The target was a bacterial OmpH family outer membrane protein.

Target sequence: MFYKKILLGLGILGILGLMAKVPQTKAATLEIGYIDLAEAFEKYHKTQESEKEFQAEKEKKVDEIKKQEEKINSLRTELEKKKGVLKKEEIEKRNEEIEEKTAKLSQFIREANTELSEKNTQLIKKRFDELKKAIENFAKKKKSSIILEEKSVLYGGTDFTEEFIEFLNKK

Starting minibinder sequence: MSEEEMASRIRQKIEDLIEEAEADGSEKAEAFIEQLRTLLEKLDAADSTTAYMILQFSVNYIENLMLYVLRGLPQ

Here is the predicted structure of the unmutated complex.
């Protein structure tokens, strides 16, 4: 009864005129934005701290390598100077020492390369994981937004990159 | 492996990375090209197996950065 009175009050031809009188419902404004993740990664303060830490670690490895190489070269030079006065057994013993130190240096360099490569990969991945989490928090602040990676955008959208970097670096 | 073979492999890797960065064409890629050309100069000046091995630390570092910065997250 009540339902029919409402329908008759609006007129039969006009009730699907609910459609003609459908309020212009403001669809929630959908903001489609994008972030350049590579730029955000490079400008993230922890990425810059990680790069400095990596370069310091690399420098320590290089300094140790050079120190061991200088020692080996000194031993070779000393042996060459004394060859004419040393017994055959002493020459052989010194050559064995030089060969052993050279092999240990080569092993140290291989291990340093592995350690630096693993550390670099771990740090880069950790920073990108942190960026992904920060994007989620930034998106919550930007309500009703879709955030794309810049490389996925051919045209249009709002560039959130600078605003996101500011959000990212406020702590 | 000889020092000449090691130097040749390092040179080829640097040149391949430069080609990839040139194909990308972005400002980020140009910065990598500059660093890689500096590594070529250091390779030309290198005179020992140790120097070649140390140079590889820098080449590998730049390669890893290029994977993330230019290509996005690797699989």
């Amino acid at each position: 009864m009540f339902y029919k009175k409402i329908l008759l009050g609006l007129g039969i031809l006009g009730i699907l005129g609910l459609m003609a009188k459908v309020p212009q419902t403001k669809a929630a404004t959908l903001e489609i934005g994008y972030i350049d993740l590579a730029e955000a990664f490079e400008k993230y303060h922890k990425t810059q701290e990680s790069e400095k830490e990596f370069q310091a670690e690399k420098e320590k490895k290089v300094d140790e390598i050079k120190k061991q190489e200088e020692k080996i070269n000194s031993l070779r030079t000393e042996l060459e100077k004394k060859k004419g006065v040393l017994k055959k057994e002493e020459i052989e013993k010194r050559n064995e020492e030089i060969e052993e130190k050279t092999a240990k240096l080569s092993q140290f360099i291989r291990e340093a390369n592995t350690e630096l490569s693993e550390k670099n990969t771990q740090l880069i991945k950790k920073r990108f994981d942190e960026l992904k989490k920060a994007i989620e928090n930034f998106a919550k602040k930007k309500k009703s937004s879709i955030i794309l990676e810049e490389k996925s955008v051919l045209y249009g959208g709002t560039d959130f990159t600078e605003e996101f970097i500011e959000f990212l670096n406020k702590k | 492996m000889s020092e000449e073979e090691m130097a040749s492999r390092i040179r080829q890797k640097i040149e391949d990375l430069i080609e990839e960065a040139e194909a990308d064409g972005s400002e980020k890629a140009e910065a990598f090209i500059e660093q890689l050309r500096t590594l070529l100069e250091k390779l030309d000046a290198a005179d020992s197996t140790t120097a070649y091995m140390i140079l590889q630390f820098s080449v590998n570092y730049i390669e890893n950065l290029m994977l993330y910065v230019l290509r996005g997250l690797p699989q």

All structures and outcomes described here were predicted computationally and, though plausible, have not been checked by experiment.

## Trial 1: Leu73Val

Leu73, in the binder's C-terminal loop, rested against target Phe128. Shortening it to valine was predicted to be harmful relative to the starting design, which remained the reference. Val73 still touched Phe128, so the contacts did not explain the difference.

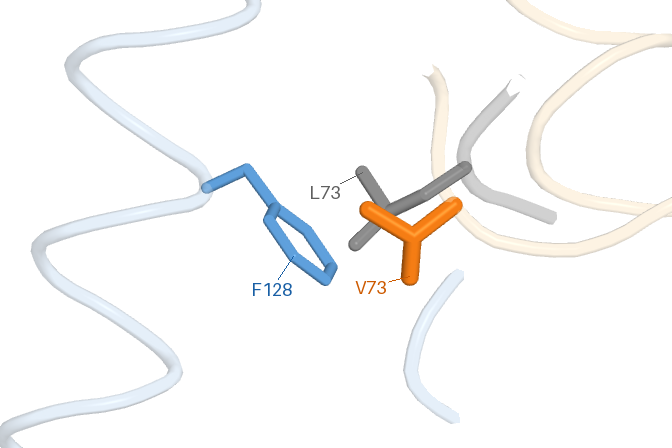
Leu73Val beside target Phe128, with the old side chain gray, the new one orange and the target residue blue. Each close-up shows one of several predicted models, with close polar atoms joined by dashes; a bond that most other predictions lack is treated as absent in the text.

## Trial 2: Asn64Tyr

Tyrosine replaced Asn64, a binder helix 3 residue lying against target Ile124. The mutation was predicted to be very harmful. The binder could no longer be placed reliably on the target, perhaps because the ring was too bulky for this site.

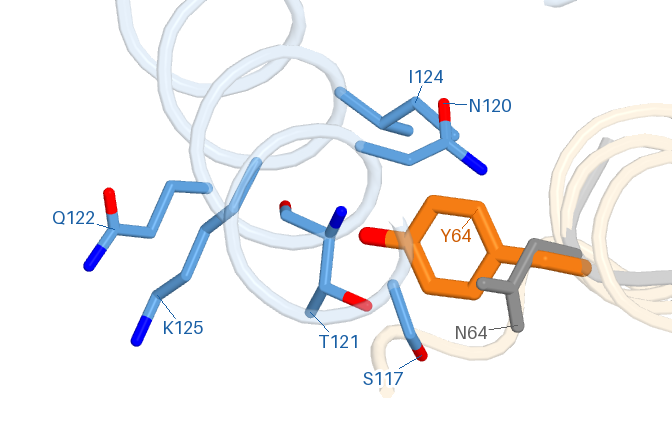
Asn64Tyr, overlaid on the reference pose, near target Asn120, Thr121 and Ile124.

## Trial 3: Arg71Asn

Binder Arg71, in helix 3, only grazed target Lys151. Asparagine here was predicted to be strongly harmful, and no dependable binding mode emerged. So slight an original contact could not account for so large an effect.

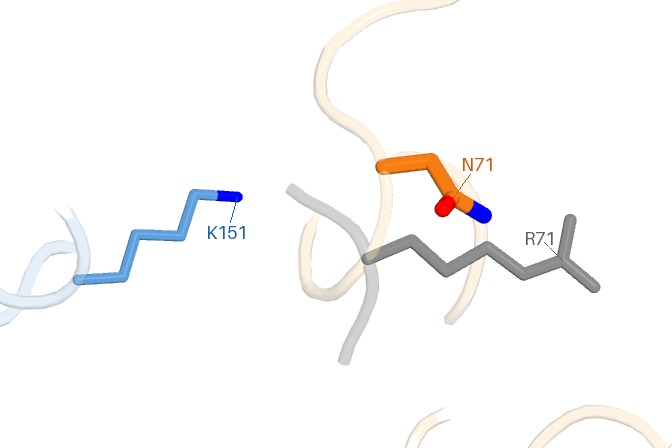
Arg71Asn with target Lys151.

## Trial 4: Ser58Glu

Ser58, in binder helix 3, formed a hydrogen bond with target Lys58. Its mutation to glutamate was predicted to be harmful. Despite its opposite charge, Glu58 made only marginal contact with the lysine, while binder Ile54 lost target Ile65 and binder Phe57 lost target Ile109. The longer side chain may have fitted poorly and disturbed nearby packing.

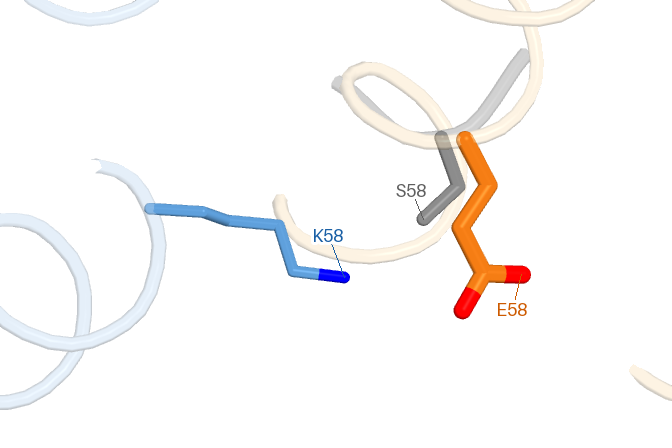
Ser58Glu with target Lys58.

## Trial 5: Arg71Glu

Binder Arg71, with its glancing contact to target Lys151, was next changed to glutamate. This was predicted to be very harmful, leaving the binder's placement uncertain. Taken with Arg71Asn, the result suggested that arginine's length or positive charge mattered in a way the target contacts did not reveal.

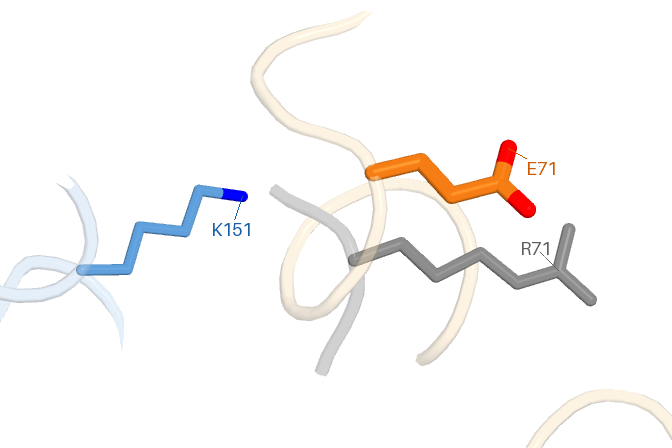
Arg71Glu with target Lys151.

## Trial 6: Lys28Pro, Tyr61Leu and Leu70Glu

In binder helix 2, Lys28 formed a salt bridge with target Asp36 and touched Ala38. In helix 3, Tyr61 lay against target Phe54 and Asn120, and Leu70 had a backbone hydrogen bond with target Lys151. Together, the three mutations were predicted to be severely harmful, and gave no well-defined complex. Proline may have disrupted helix 2, or leucine may have substituted poorly for the aromatic ring, but the effects could not be separated.

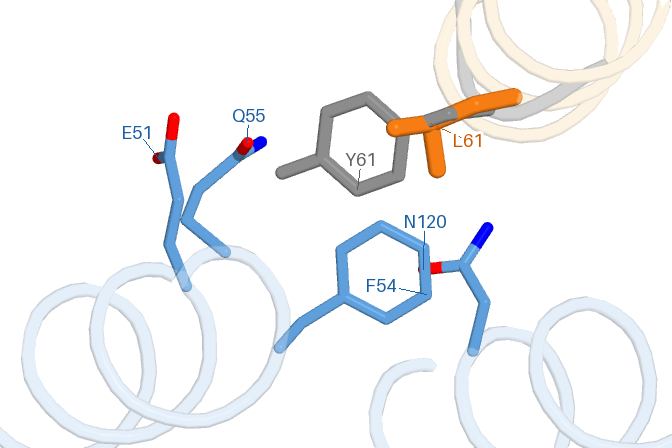
Tyr61Leu, overlaid on the reference pose, near target Glu51, Phe54, Gln55 and Asn120.

## Trial 7: Ser58Asp

Aspartate replaced binder Ser58, the hydrogen-bond partner of target Lys58. The mutation was predicted to be helpful, and this variant became the reference. Asp58 formed a salt bridge with the lysine. Since glutamate carries the same charge with one more methylene, aspartate's shorter reach probably positioned the carboxylate better.

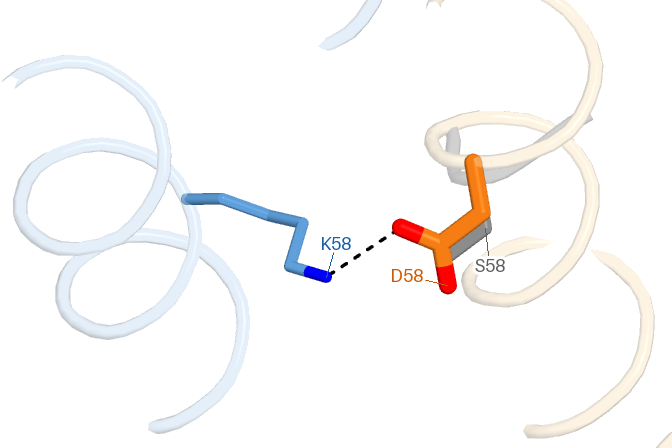
Ser58Asp with target Lys58.

## Trial 8: Tyr61Gln

In the new reference, binder Tyr61 contacted target Phe54 and Asn120 and hydrogen-bonded to Glu51. Glutamine in its place was predicted to be very harmful. Gln61 kept those partners, and binder Val69 gained target Ala38. However, binder Phe57 lost target Val62 and Ile109, and binder Asn60 lost its hydrogen bond to target Asn113. The tyrosine ring may therefore have helped seat the neighboring stretch of helix.

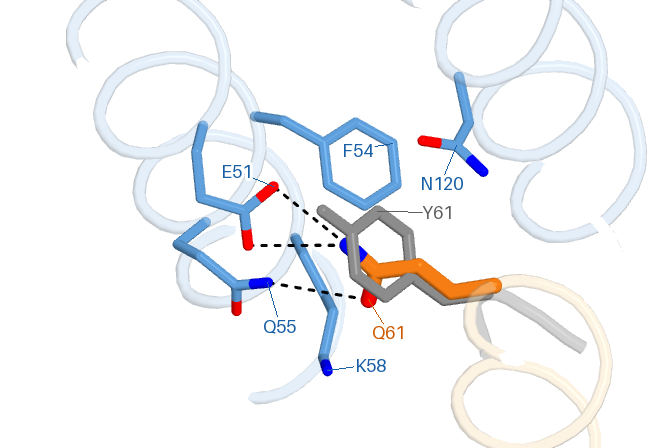
Tyr61Gln among target Glu51, Phe54, Gln55, Lys58 and Asn120.

## Trial 9: Lys28Glu

This mutation reversed the charge of binder Lys28, which paired with target Asp36 and touched Ala38. It was predicted to be harmless but no improvement, and was not retained. Glu28 still touched Ala38, now with its negative charge close to Asp36. Binder Asp24 gained a salt bridge to target Lys151, while binder Val69 exchanged a backbone hydrogen bond with that lysine for contact with Ala38. These gains and losses may have roughly cancelled.

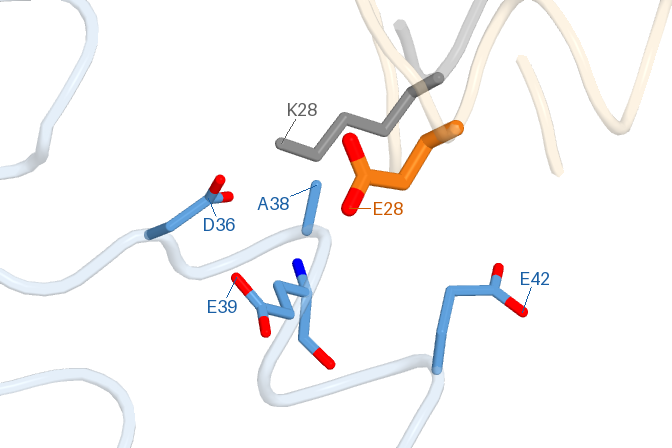
Lys28Glu near target Asp36, Ala38, Glu39 and Glu42.

## Trial 10: Pro74Gly

Pro74, in the binder's C-terminal loop, scarcely reached target Lys125. Glycine was predicted to be helpful here and joined Ser58Asp in the reference. Gly74 made a backbone hydrogen bond with target Lys132. Binder Gln75 and Lys28 gained contacts with target Leu37 and Glu42, respectively, although binder Val69 lost its bond to target Lys151. Removing the proline ring probably freed the tail to settle against the target.

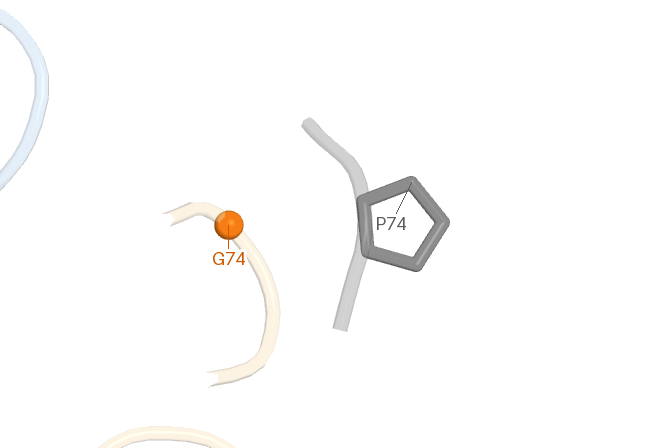
Pro74Gly, with no target residue near enough to be drawn.

## Trial 11: Ser48Asp, Phe57Ile and Tyr68Phe

Binder Ser48, in the loop before helix 3, brushed target Glu69. Within the helix, Phe57 nestled among target Lys58, Val62, Ile65, Ile109, Ala112, Asn113 and Leu116, and Tyr68 lay on target Ile124, Lys125 and Phe128. The combined mutations were predicted to be harmful.

Ile57 retained only target Lys58, Asn113 and Leu116, and Asp48 brought a like charge near Glu69. Phe68 preserved the tyrosine's contacts, and binder Val69 recovered its bond to target Lys151. Reduced hydrophobic packing and charge repulsion were both plausible causes, though neither was isolated.

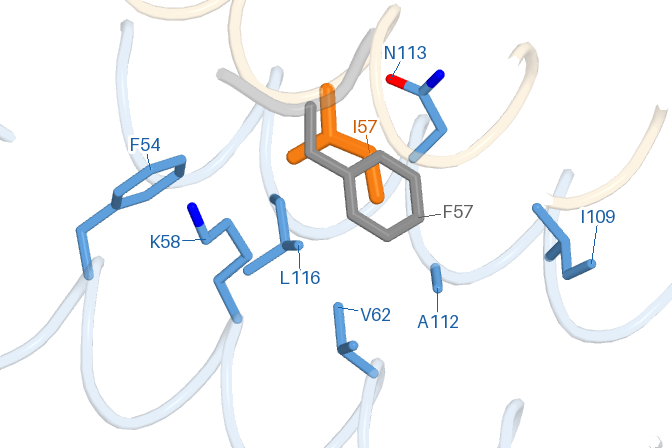
Phe57Ile among target Lys58, Val62, Ile109, Ala112, Asn113 and Leu116.

## Trial 12: Ser48Thr

Threonine replaced binder Ser48, at the fringe of target Glu69. The change was predicted to be neutral, and the reference kept serine. Thr48 made similarly faint contact, suggesting that its extra methyl group had little to engage.

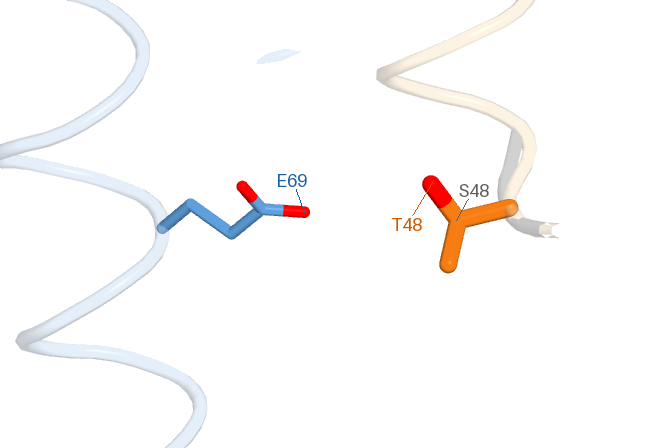
Ser48Thr with target Glu69.

## Trial 13: Phe57Leu, Tyr68Gln and Gln75Tyr

Binder Phe57 occupied the largely hydrophobic patch around target Val62, Ile109 and Leu116. Binder Tyr68 covered target Ile124, Lys125 and Phe128, while the terminal Gln75 touched target Leu37 and Phe128. Mutating all three was predicted to be very harmful.

Leu57 kept only target Lys58, Asn113 and Leu116, Gln68 kept only Ile124, and Tyr75 merely skimmed target Lys132. The binder also lost the Gly74 hydrogen bond and the contact from Lys28 to target Glu42. The penalty probably reflected thinner packing at several sites, with no single mutation shown to be responsible.

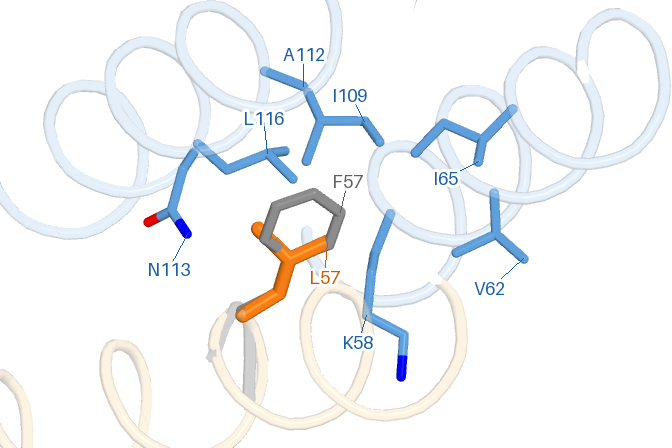
Phe57Leu among target Lys58, Val62, Ile65, Ile109, Asn113 and Leu116.

## Trial 14: Lys28Glu, Thr49Ile and Ile54Thr

Binder Lys28 paired with target Asp36 and touched Ala38, Glu39 and Glu42. In binder helix 3, Thr49 had no consistent partner, and Ile54 rested on target Val62 and Ile65. The set was predicted to be helpful, and all three mutations entered the reference.

Ile49 lay against target Glu69 and formed a backbone hydrogen bond with it. Binder Thr50 gained such a bond too, shifting its packing from Glu69 to target Lys66. Against this, Thr54 only grazed the target, binder Glu28 and Glu3 sat near the like charges of target Asp36 and Glu69, and binder Phe57 and Asn60 lost target Ile109 and Asn113, respectively. Better anchoring at the start of helix 3 may have outweighed these costs. Lys28Glu had been neutral in an earlier reference, but the other two mutations were never tested alone.

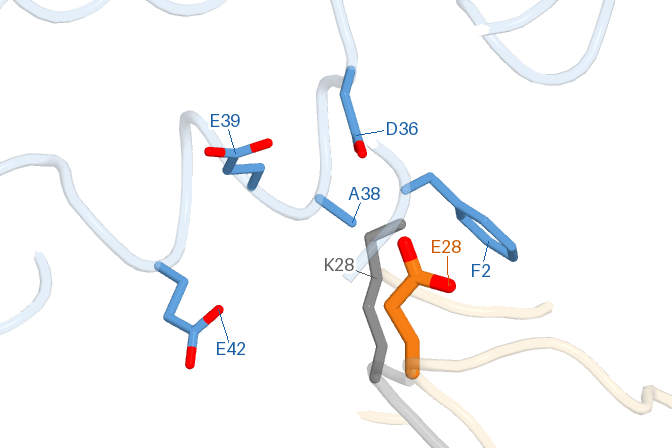
Lys28Glu near target Phe2, Asp36, Ala38, Glu39 and Glu42.

## Trial 15: Asp58Ala, Leu65Val and Leu70Lys

Along binder helix 3, Asp58 paired with target Lys58, Leu65 contacted target Phe41 and Ile124, and Leu70 lightly touched target Lys151. These mutations together were predicted to be highly harmful and were discarded. No reliable docking arrangement remained. Removing the salt bridge, shrinking a hydrophobic side chain and adding positive charge near Lys151 could each have contributed.

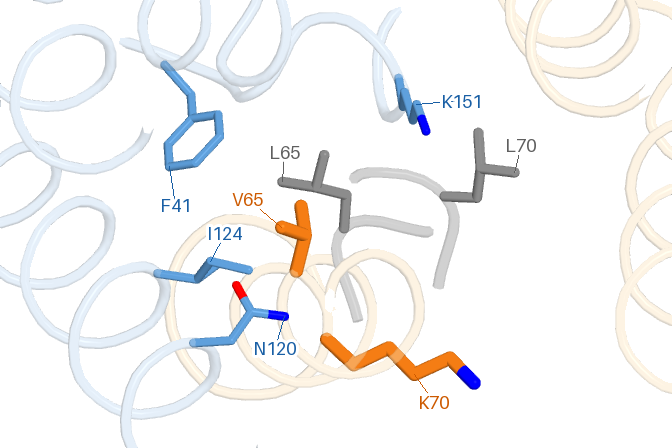
Leu65Val and Leu70Lys, overlaid on the reference pose, near target Phe41, Asn120, Ile124 and Lys151.

## The resulting design and the target's preferences

The best design came from trial 14 and carried Lys28Glu, Thr49Ile, Ile54Thr, Ser58Asp and Pro74Gly. It was predicted to be far better than the starting design, with a confidently modelled interface.

Final sequence: MSEEEMASRIRQKIEDLIEEAEADGSEEAEAFIEQLRTLLEKLDAADSITAYMTLQFDVNYIENLMLYVLRGLGQ

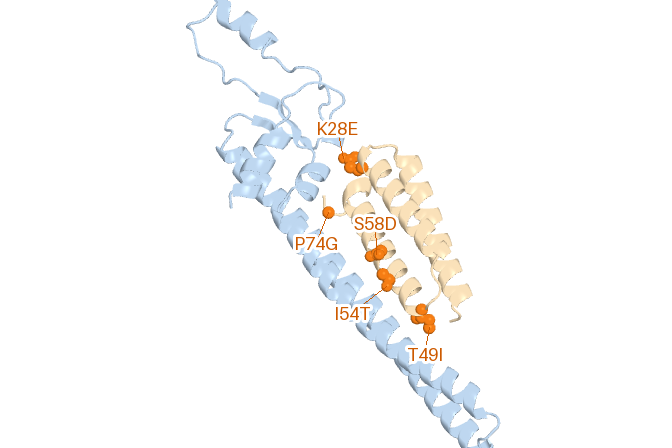
The final complex, with the target pale blue, the binder pale orange and side chains differing from the start as orange spheres.

The predictions favored a binder helix presenting large aromatic and hydrophobic side chains: Phe57 against target Val62, Ile65 and Leu116, Tyr61 against Phe54, Leu65 against Phe41 and Ile124, and Tyr68 against Ile124 and Phe128. Beside this face, they favored a short acidic residue at binder position 58 to pair with target Lys58, and a flexible glycine at 74 to approach target Lys132. Contact from binder Ile49 and Thr50 to target Glu69 also appeared useful, though only as part of a combined change.

The predictions argued against glutamate at binder position 58, glutamine at 61, a bulky ring at 64, valine at 73 and replacement of Arg71, despite its faint contact. Smaller residues at 57 and 65, and loss of the ring at 68, were disfavored only in combinations, making that evidence less direct. Threonine at 48 and charge reversal at 28 were tolerated.